# Shaping a minibinder against an IrrE N-terminal-like domain

A tryptophan sits on a loop at one side of this binding site, near a set of strands bearing tyrosine and phenylalanine side chains. The target is an IrrE N-terminal-like domain-containing protein from Bacillales, and the binder is a 66-residue, three-helix miniprotein. All structures and binding effects here are computed estimates that still need experimental testing.

Target sequence: MKYYPTELEKWVERLYINMAVHSANDIDEYIICNHLNIHFFKRPLPSFCYETSRFKSITVDIRLSPKKQREVFFHELAHLLRHAGWQLKGMPPAFRQLQEWDAKRFVEYAALPYHMIKSIDFTQHNLIPSMVNTFKVTPELCERRLTRIYEKSEVYCY

Starting binder: QSNLEKFSKEELEEILEEIREDYDEVVEELEESSGEEAAELEEIKEQFEAIIAAFEFVIEEKERKA

Predicted starting complex, target first:
Amino acid sequence: MKYYPTELEKWVERLYINMAVHSANDIDEYIICNHLNIHFFKRPLPSFCYETSRFKSITVDIRLSPKKQREVFFHELAHLLRHAGWQLKGMPPAFRQLQEWDAKRFVEYAALPYHMIKSIDFTQHNLIPSMVNTFKVTPELCERRLTRIYEKSEVYCY
Amino acid sequence: QSNLEKFSKEELEEILEEIREDYDEVVEELEESSGEEAAELEEIKEQFEAIIAAFEFVIEEKERKA
């Protein structure tokens, strides 16, 4: 199977390489936040991100499973890195939906990065369980990632 | 250790003023809202209160050590 990265996947790869995130074991929310000057909190509150001129924060809901905590971390990170400004209510619904679609895509690519998955044997029997154990994310996220990869792969019969 | 300790007391106070302005906006919007919208704003308000408490704690620690 041939698989080529999208522009967002290339963007995530460059971000990770600049932080020395080369393999799944290098993915660490605390290290990522420290590199990006983001203050990372875990609280029994719904996940949240906030930014001012000199302060950025992500709060992850500690009541979630560890795999879900990782996924919501990347969701909030997407908003800080790609969606400017404090977002109080009043934003047009269509624009808000575009931001949530972008965040959903970013979660897939940041939790399962191209430079780490491009060499995986996609035909292996235990592909999903292997991805779950390696990247510490849910099977559902792995399935969404793979579906997108299969949709973009070139499959031609001549 | 708190990442906030890397700021000076003066920097924390300046940032906290920005945070309080956004907090006041949330409180004002909450007063004009109801139902599901009010519940969402209440959660956001709690997040701001947690952040403000963290800033106030570090500012007070720096004052004690000065």

Each variant is built on the running best and compared with it. Replacements are always in the binder. Both chains start with a Phe48 and a Phe55, so watch which is meant.

## 1. Lys6Arg + Ile19Met

Lys6, in helix 1, grazes target Asn37 and His39, while Ile19, in helix 2, rests against target Tyr50 and Phe55. The variant is a poorer predicted binder. Arg6 finds no stable partner, and Met19 keeps only Tyr50. Flexible methionine may fill this aromatic patch less snugly than branched isoleucine.

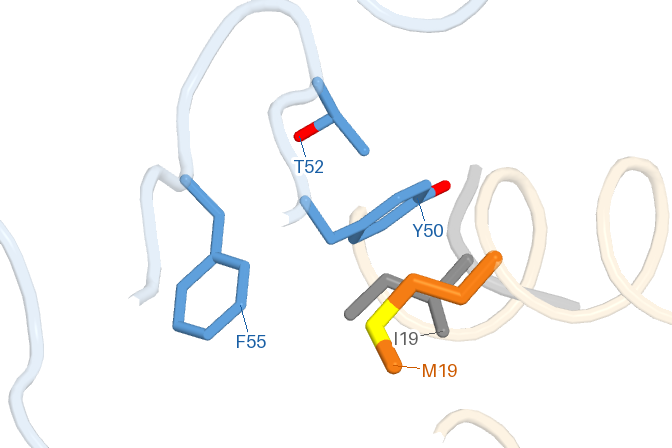
Ile19Met near target Tyr50, Thr52 and Phe55, with the old side chain gray, the new one orange and target residues blue. Here and below, any dashes link polar atoms that lie close in one sampled model; the text follows the consensus of the predictions, so the two can differ.

## 2. Asn3Phe + Phe7Tyr

Asn3 in helix 1 and Phe7 in the following loop both lean on target His39. Replacing them gives a much poorer predicted binder. Phe3 spreads across target Tyr30, His39 and Phe40, and Tyr7 hydrogen-bonds to the target Arg54 backbone. However, helix 3 loses its contacts from Gln47 to the target Pro46 backbone and from Ala50 to target Arg43. Extra bulk at one end may shift the whole binder.

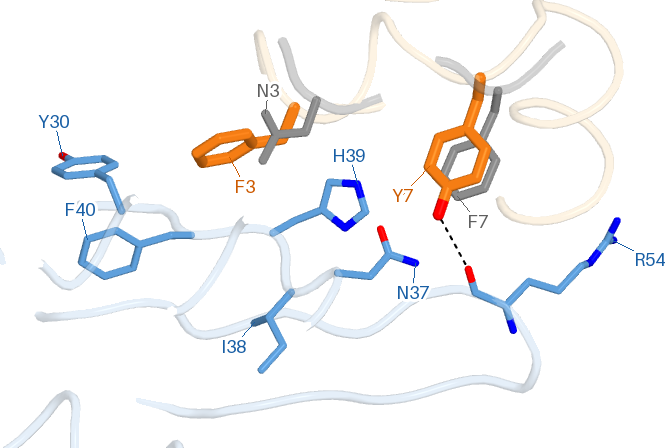
Asn3Phe + Phe7Tyr around target Tyr30, His39, Phe40 and Arg54.

## 3. Glu25Lys + Glu37Lys

Glu25, in helix 2, lies against target Leu88; Glu37, in helix 3, has no regular partner. With both charges reversed, the design is a far poorer predicted binder. Neither lysine engages the target, and binder Asp22 and Val26 come away from target Trp86. Repulsion from nearby target Lys89 is one possible cause.

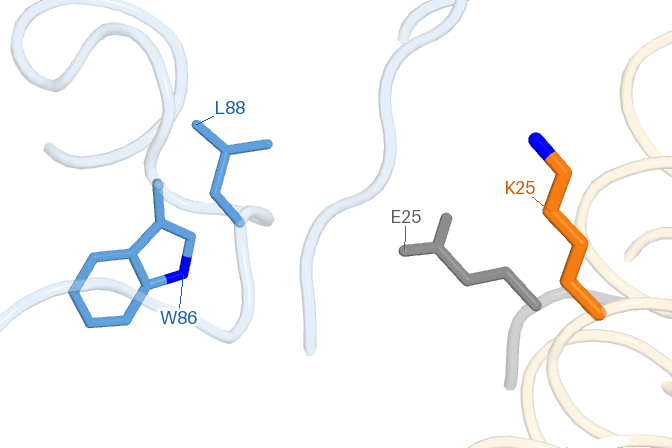
Glu25Lys beside target Trp86 and Leu88.

## 4. Asn3Ala + Ile19Ser + Glu37Phe

Asn3 touches target His39, Ile19 covers target Tyr50 and Phe55, and Glu37 makes no lasting contact. This combination is a much poorer predicted binder, with no reliable placement on the target. Small, polar serine is a plausible culprit because it cannot cover those rings, but the replacements cannot be separated.

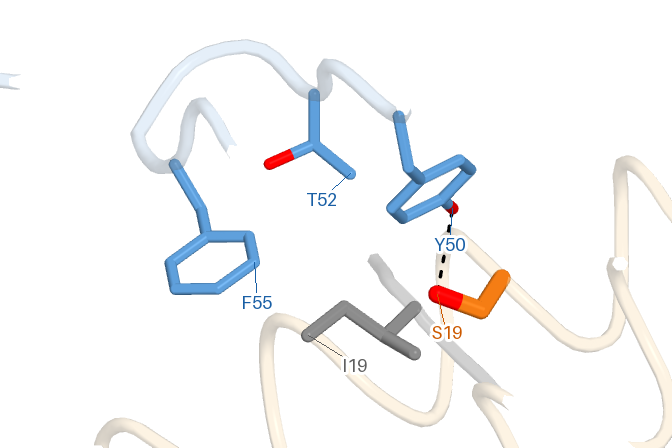
Ile19Ser by target Tyr50, Thr52 and Phe55.

## 5. Asn3Gly + Phe48Leu

Asn3 sits against target His39, and binder Phe48, in helix 3, meets target Phe48, Tyr50 and Trp86. The result is a better predicted binder, and both replacements enter the running best. Gly3 only brushes His39, while Leu48 keeps Tyr50 and Trp86. Contacts are lost overall, so they do not explain the gain; perhaps leucine fits more easily among the target's rings.

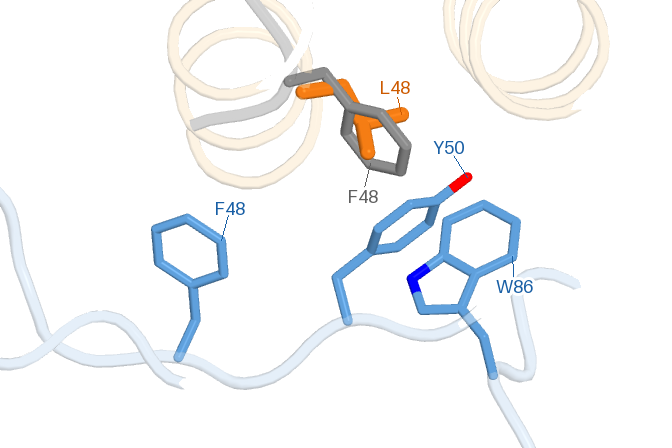
Binder Phe48Leu among target Phe48, Tyr50 and Trp86.

## 6. Gln1Ile + Glu18Arg + Asp22Gln

Gln1 has no steady partner. In helix 2, Glu18 hydrogen-bonds to target Thr52 and Ser53, while Asp22 hydrogen-bonds to target Tyr50 and touches Trp86. The variant is a far poorer predicted binder and has no dependable docked position. Removing both carboxylates probably strips away good acceptors for the target's hydroxyl groups.

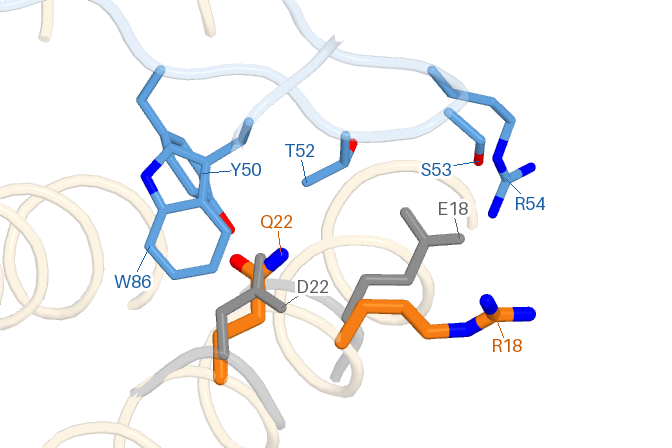
Glu18Arg + Asp22Gln, overlaid on the earlier design's pose, near target Tyr50, Thr52, Ser53 and Trp86.

## 7. Phe7Asn + Asp22Met + Ile51Ser + Phe55Met

Phe7 now skims target His39, Arg54 and Phe55, and Asp22 bonds to target Tyr50. In helix 3, Ile51 touches target Phe48 and Phe55, and binder Phe55 meets its target namesake. Together the replacements make a much poorer predicted binder, whose position is uncertain. Losing both hydrophobic bulk and a hydrogen-bond acceptor may be too much at once.

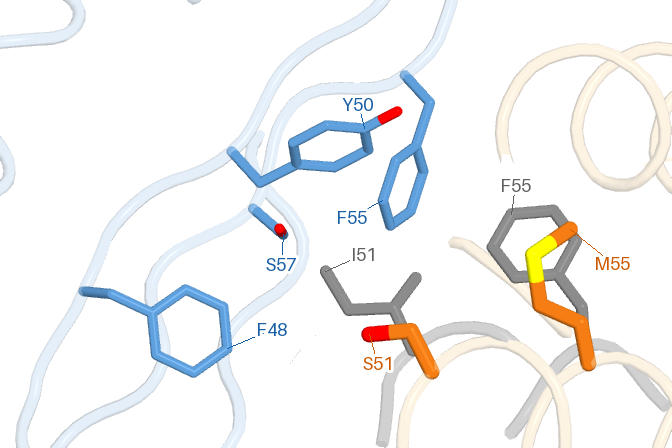
Ile51Ser + Phe55Met, superimposed on the earlier design's pose, near target Phe48, Tyr50, Phe55 and Ser57.

## 8. Ser2Asp + Glu40Arg + Gln47His

Ser2 and Glu40 have no consistent target contact, and Gln47 touches target Phe48. This variant is a better predicted binder and becomes the running best. Asp2 stays unengaged, but Arg40 reaches from helix 3 to hydrogen-bond with the target Leu88 backbone. His47 nestles against target Leu45, Phe48 and Thr59 and bonds to the Pro46 backbone. Both side chains can donate hydrogen bonds to backbone carbonyls, so either could contribute.

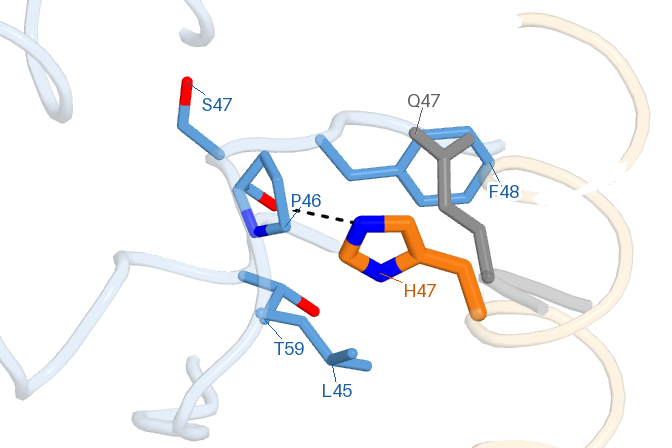
Gln47His among target Leu45, Pro46, Phe48 and Thr59.

## 9. Ile15Trp + Glu18Gln + Ala50Tyr

Ile15, in helix 2, lies on target Arg54 and Phe55. Glu18 bonds to target Thr52 and Ser53, and Ala50 touches target Arg43. The new design is a poorer predicted binder. Trp15 gains no partners, Tyr50 of the binder adds target Leu45, and Gln18 drops the Thr52 hydrogen bond. Binder Leu4 also leaves target Phe55. The larger rings seemingly fail to offset these losses.

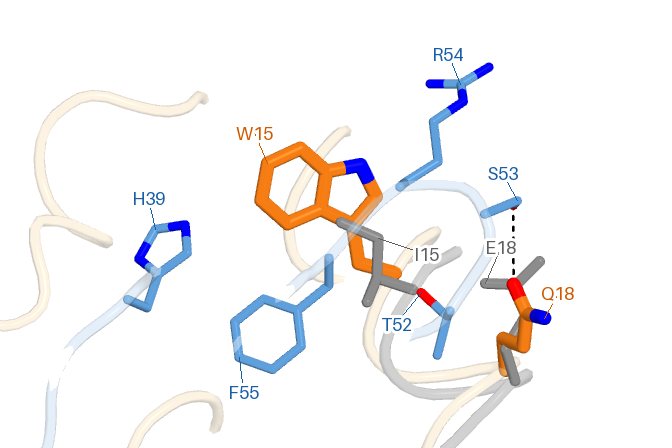
Glu18Gln + Ile15Trp around target Thr52, Ser53, Arg54 and Phe55.

## 10. Glu18Pro + Ile19Asn

Glu18 holds target Thr52 and Ser53, and Ile19 rests on target Tyr50. A far poorer predicted binder results. Asn19 hydrogen-bonds to Tyr50, but Pro18 merely touches Thr52, and binder Ile15 slips off target Arg54. Proline lacks both the carboxylate and a backbone NH, so it may also distort helix 2.

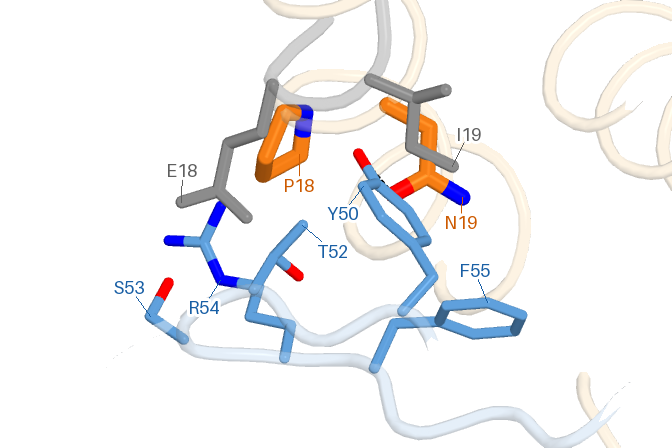
Glu18Pro + Ile19Asn near target Tyr50, Thr52 and Ser53.

## 11. Glu18Tyr + Leu48Phe

Glu18 bonds to target Thr52 and Ser53, while Leu48 currently touches only target Tyr50. The pair yields a poorer predicted binder. The restored binder phenylalanine adds target Trp86, but Tyr18 lies on Thr52 without either hydrogen bond. The result fits a preference for glutamate at 18, leucine at 48, or both.

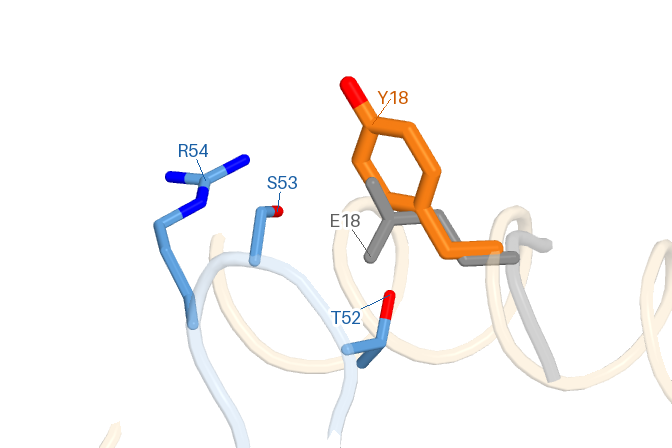
Glu18Tyr beside target Thr52, Ser53 and Arg54.

## 12. Ile44Ala + Glu46Ala + Ala50Glu + Ile51His

Along helix 3, Ile44 touches target Phe48 and Trp86, Glu46 target Leu45, Ala50 target Arg43, and Ile51 target Tyr50 and Phe55. The variant is a better predicted binder, so all these replacements carry forward.

The alanines keep their predecessors' partners. Glu50 forms a salt bridge with target Arg43. His51 retains Tyr50 and Phe55, adds target Phe41, and hydrogen-bonds to target Arg43 and Ser57. A polar ring seems suited to this boundary between aromatic and polar surface, though its share of the gain is unknown.

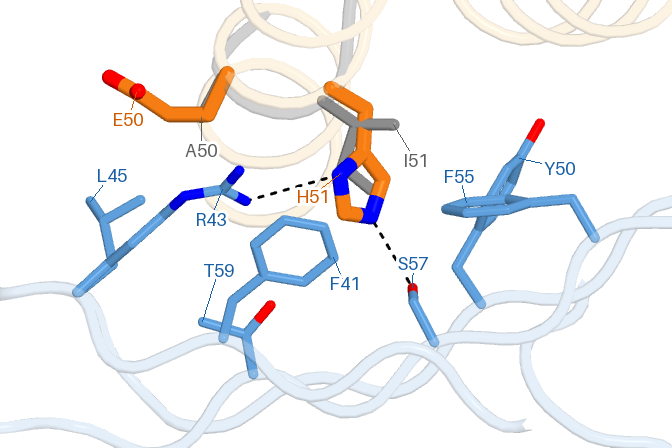
Ile51His + Ala50Glu among target Phe41, Arg43, Tyr50, Phe55 and Ser57.

## 13. Phe7Tyr + Glu32Val + Ala54Asp

Phe7 leans on target His39, Glu32 has no stable partner, and Ala54, in helix 3, grazes target Arg43. The design is about as good a predicted binder as before, and the running best stands. Tyr7 hydrogen-bonds to His39, Val32 remains unengaged, and Asp54 forms a salt bridge with Arg43. Binder His51 loses its own bond to Arg43, so gains and losses may cancel.

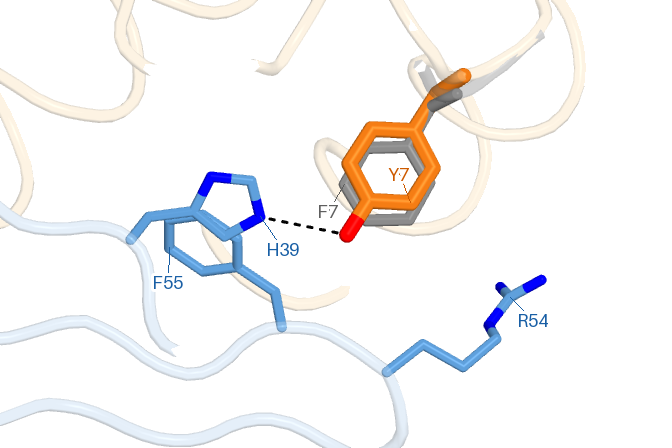
Phe7Tyr near target His39, Arg54 and Phe55.

## 14. Asp22Met + Glu25Asn + Arg40Phe + Glu50Gln

Asp22 bonds to target Tyr50, Glu25 touches target Leu88, and Glu50 pairs with target Arg43. Arg40 bonds to the target Gln87 and Leu88 backbone, despite lying near positively charged target Arg96. These replacements give a much poorer predicted binder. Phe40 settles against target Phe48, Trp86 and Leu88, and Met22 against Tyr50 and Leu88, while Asn25 disengages. That packing apparently cannot replace the lost hydrogen bonds and salt bridge.

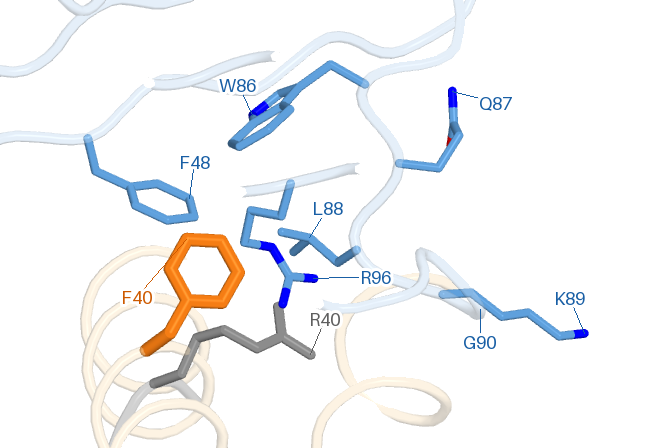
Arg40Phe by target Phe48, Trp86, Gln87, Leu88 and Arg96.

## 15. Leu4Thr + Ile19Thr + Glu50Ser + Phe55Tyr

Leu4, Ile19 and binder Phe55 all converge on target Phe55, while Glu50 pairs with target Arg43. The variant is a far poorer predicted binder, and no trustworthy pose emerges. Every replacement introduces a hydroxyl, which probably disrupts the hydrophobic cluster as well as removing the salt bridge.

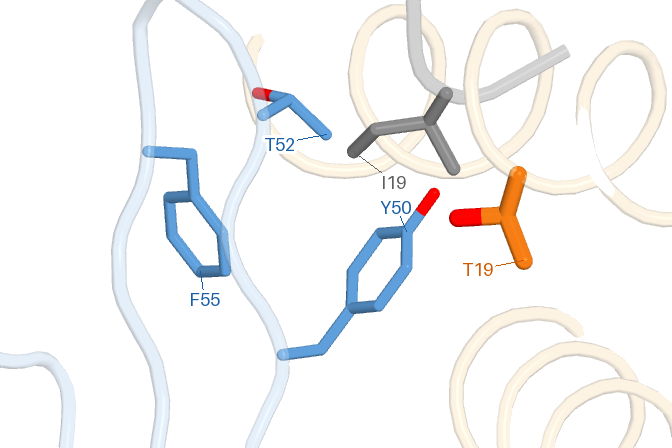
Ile19Thr near target Tyr50, Thr52 and Phe55.

## 16. Ile19Tyr + His51Asp

Ile19 and His51 both touch target Tyr50 and Phe55, and His51 also reaches target Phe41, Arg43 and Ser57. Changing them produces a much poorer predicted binder. Tyr19 adds target Thr52, but Asp51 has only a salt bridge with Arg43. That charge pair seems an inadequate substitute for histidine's packing and hydrogen bonds, and the bulkier tyrosine may contribute too.

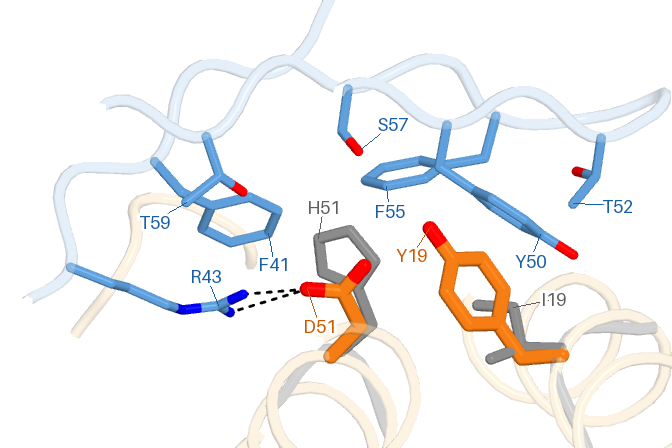
His51Asp + Ile19Tyr around target Phe41, Arg43, Tyr50, Phe55 and Ser57.

## 17. Asp24Asn + Ala54Asp

Asp24, in helix 2, has no regular target contact, and Ala54 just brushes target Arg43. This is a roughly equivalent predicted binder, and neither replacement is kept. Asn24 stays unengaged. Asp54 again pairs with Arg43 while the His51 bond to it disappears, suggesting that the two binder residues compete for one partner.

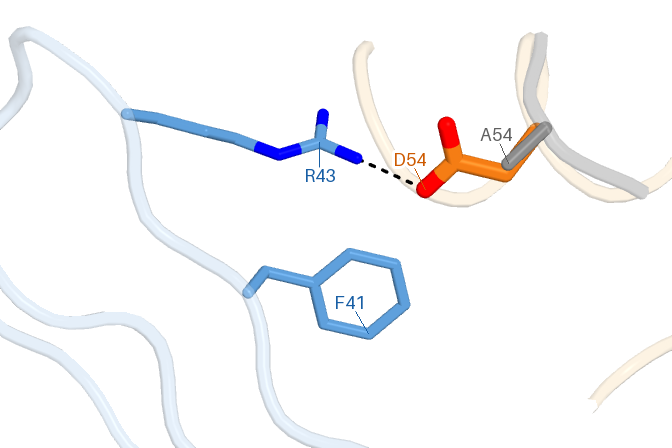
Ala54Asp next to target Phe41 and Arg43.

## The resulting design

The overall best is variant 12, which also carries the replacements from variants 5 and 8. It is a far better predicted binder than the start, with a confidently modelled interface.

Final binder: QDGLEKFSKEELEEILEEIREDYDEVVEELEESSGEEAARLEEAKAHLEEHIAAFEFVIEEKERKA

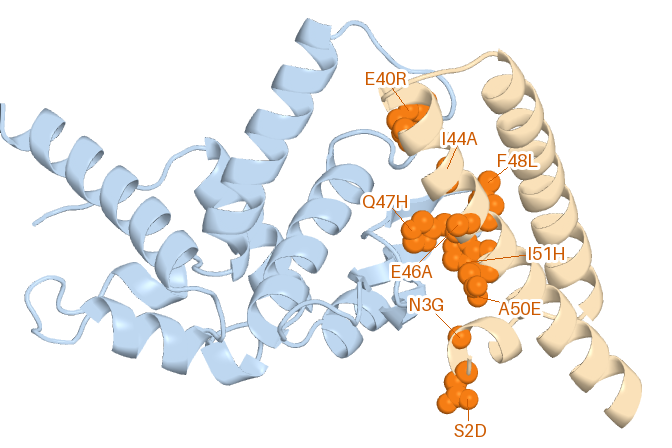
The final complex, with the target pale blue, the binder pale orange and side chains that differ from the start as orange spheres.

## What this target wants

Because the replacements came in groups, these preferences are inferences. The predictions favor hydrophobic binder side chains around target Tyr50 and Phe55: Leu4, Ile15, Ile19, Leu48 and Phe55. Every variant replacing Ile19 fares worse, as does every one replacing Glu18 or Asp22, the acids that hydrogen-bond to target Thr52, Ser53 and Tyr50.

On helix 3, the predictions favor side chains with specific polar partners: Arg40 at the target Gln87 and Leu88 backbone, Glu50 at target Arg43, and histidines at 47 and 51 that both pack and hydrogen-bond. Alanine appears sufficient at 44 and 46.

A further acid at 54 brings no predicted gain. The predictions argue against polar residues in the hydrophobic cluster, proline in helix 2, paired lysines at 25 and 37, and trading established hydrogen bonds for aromatic bulk.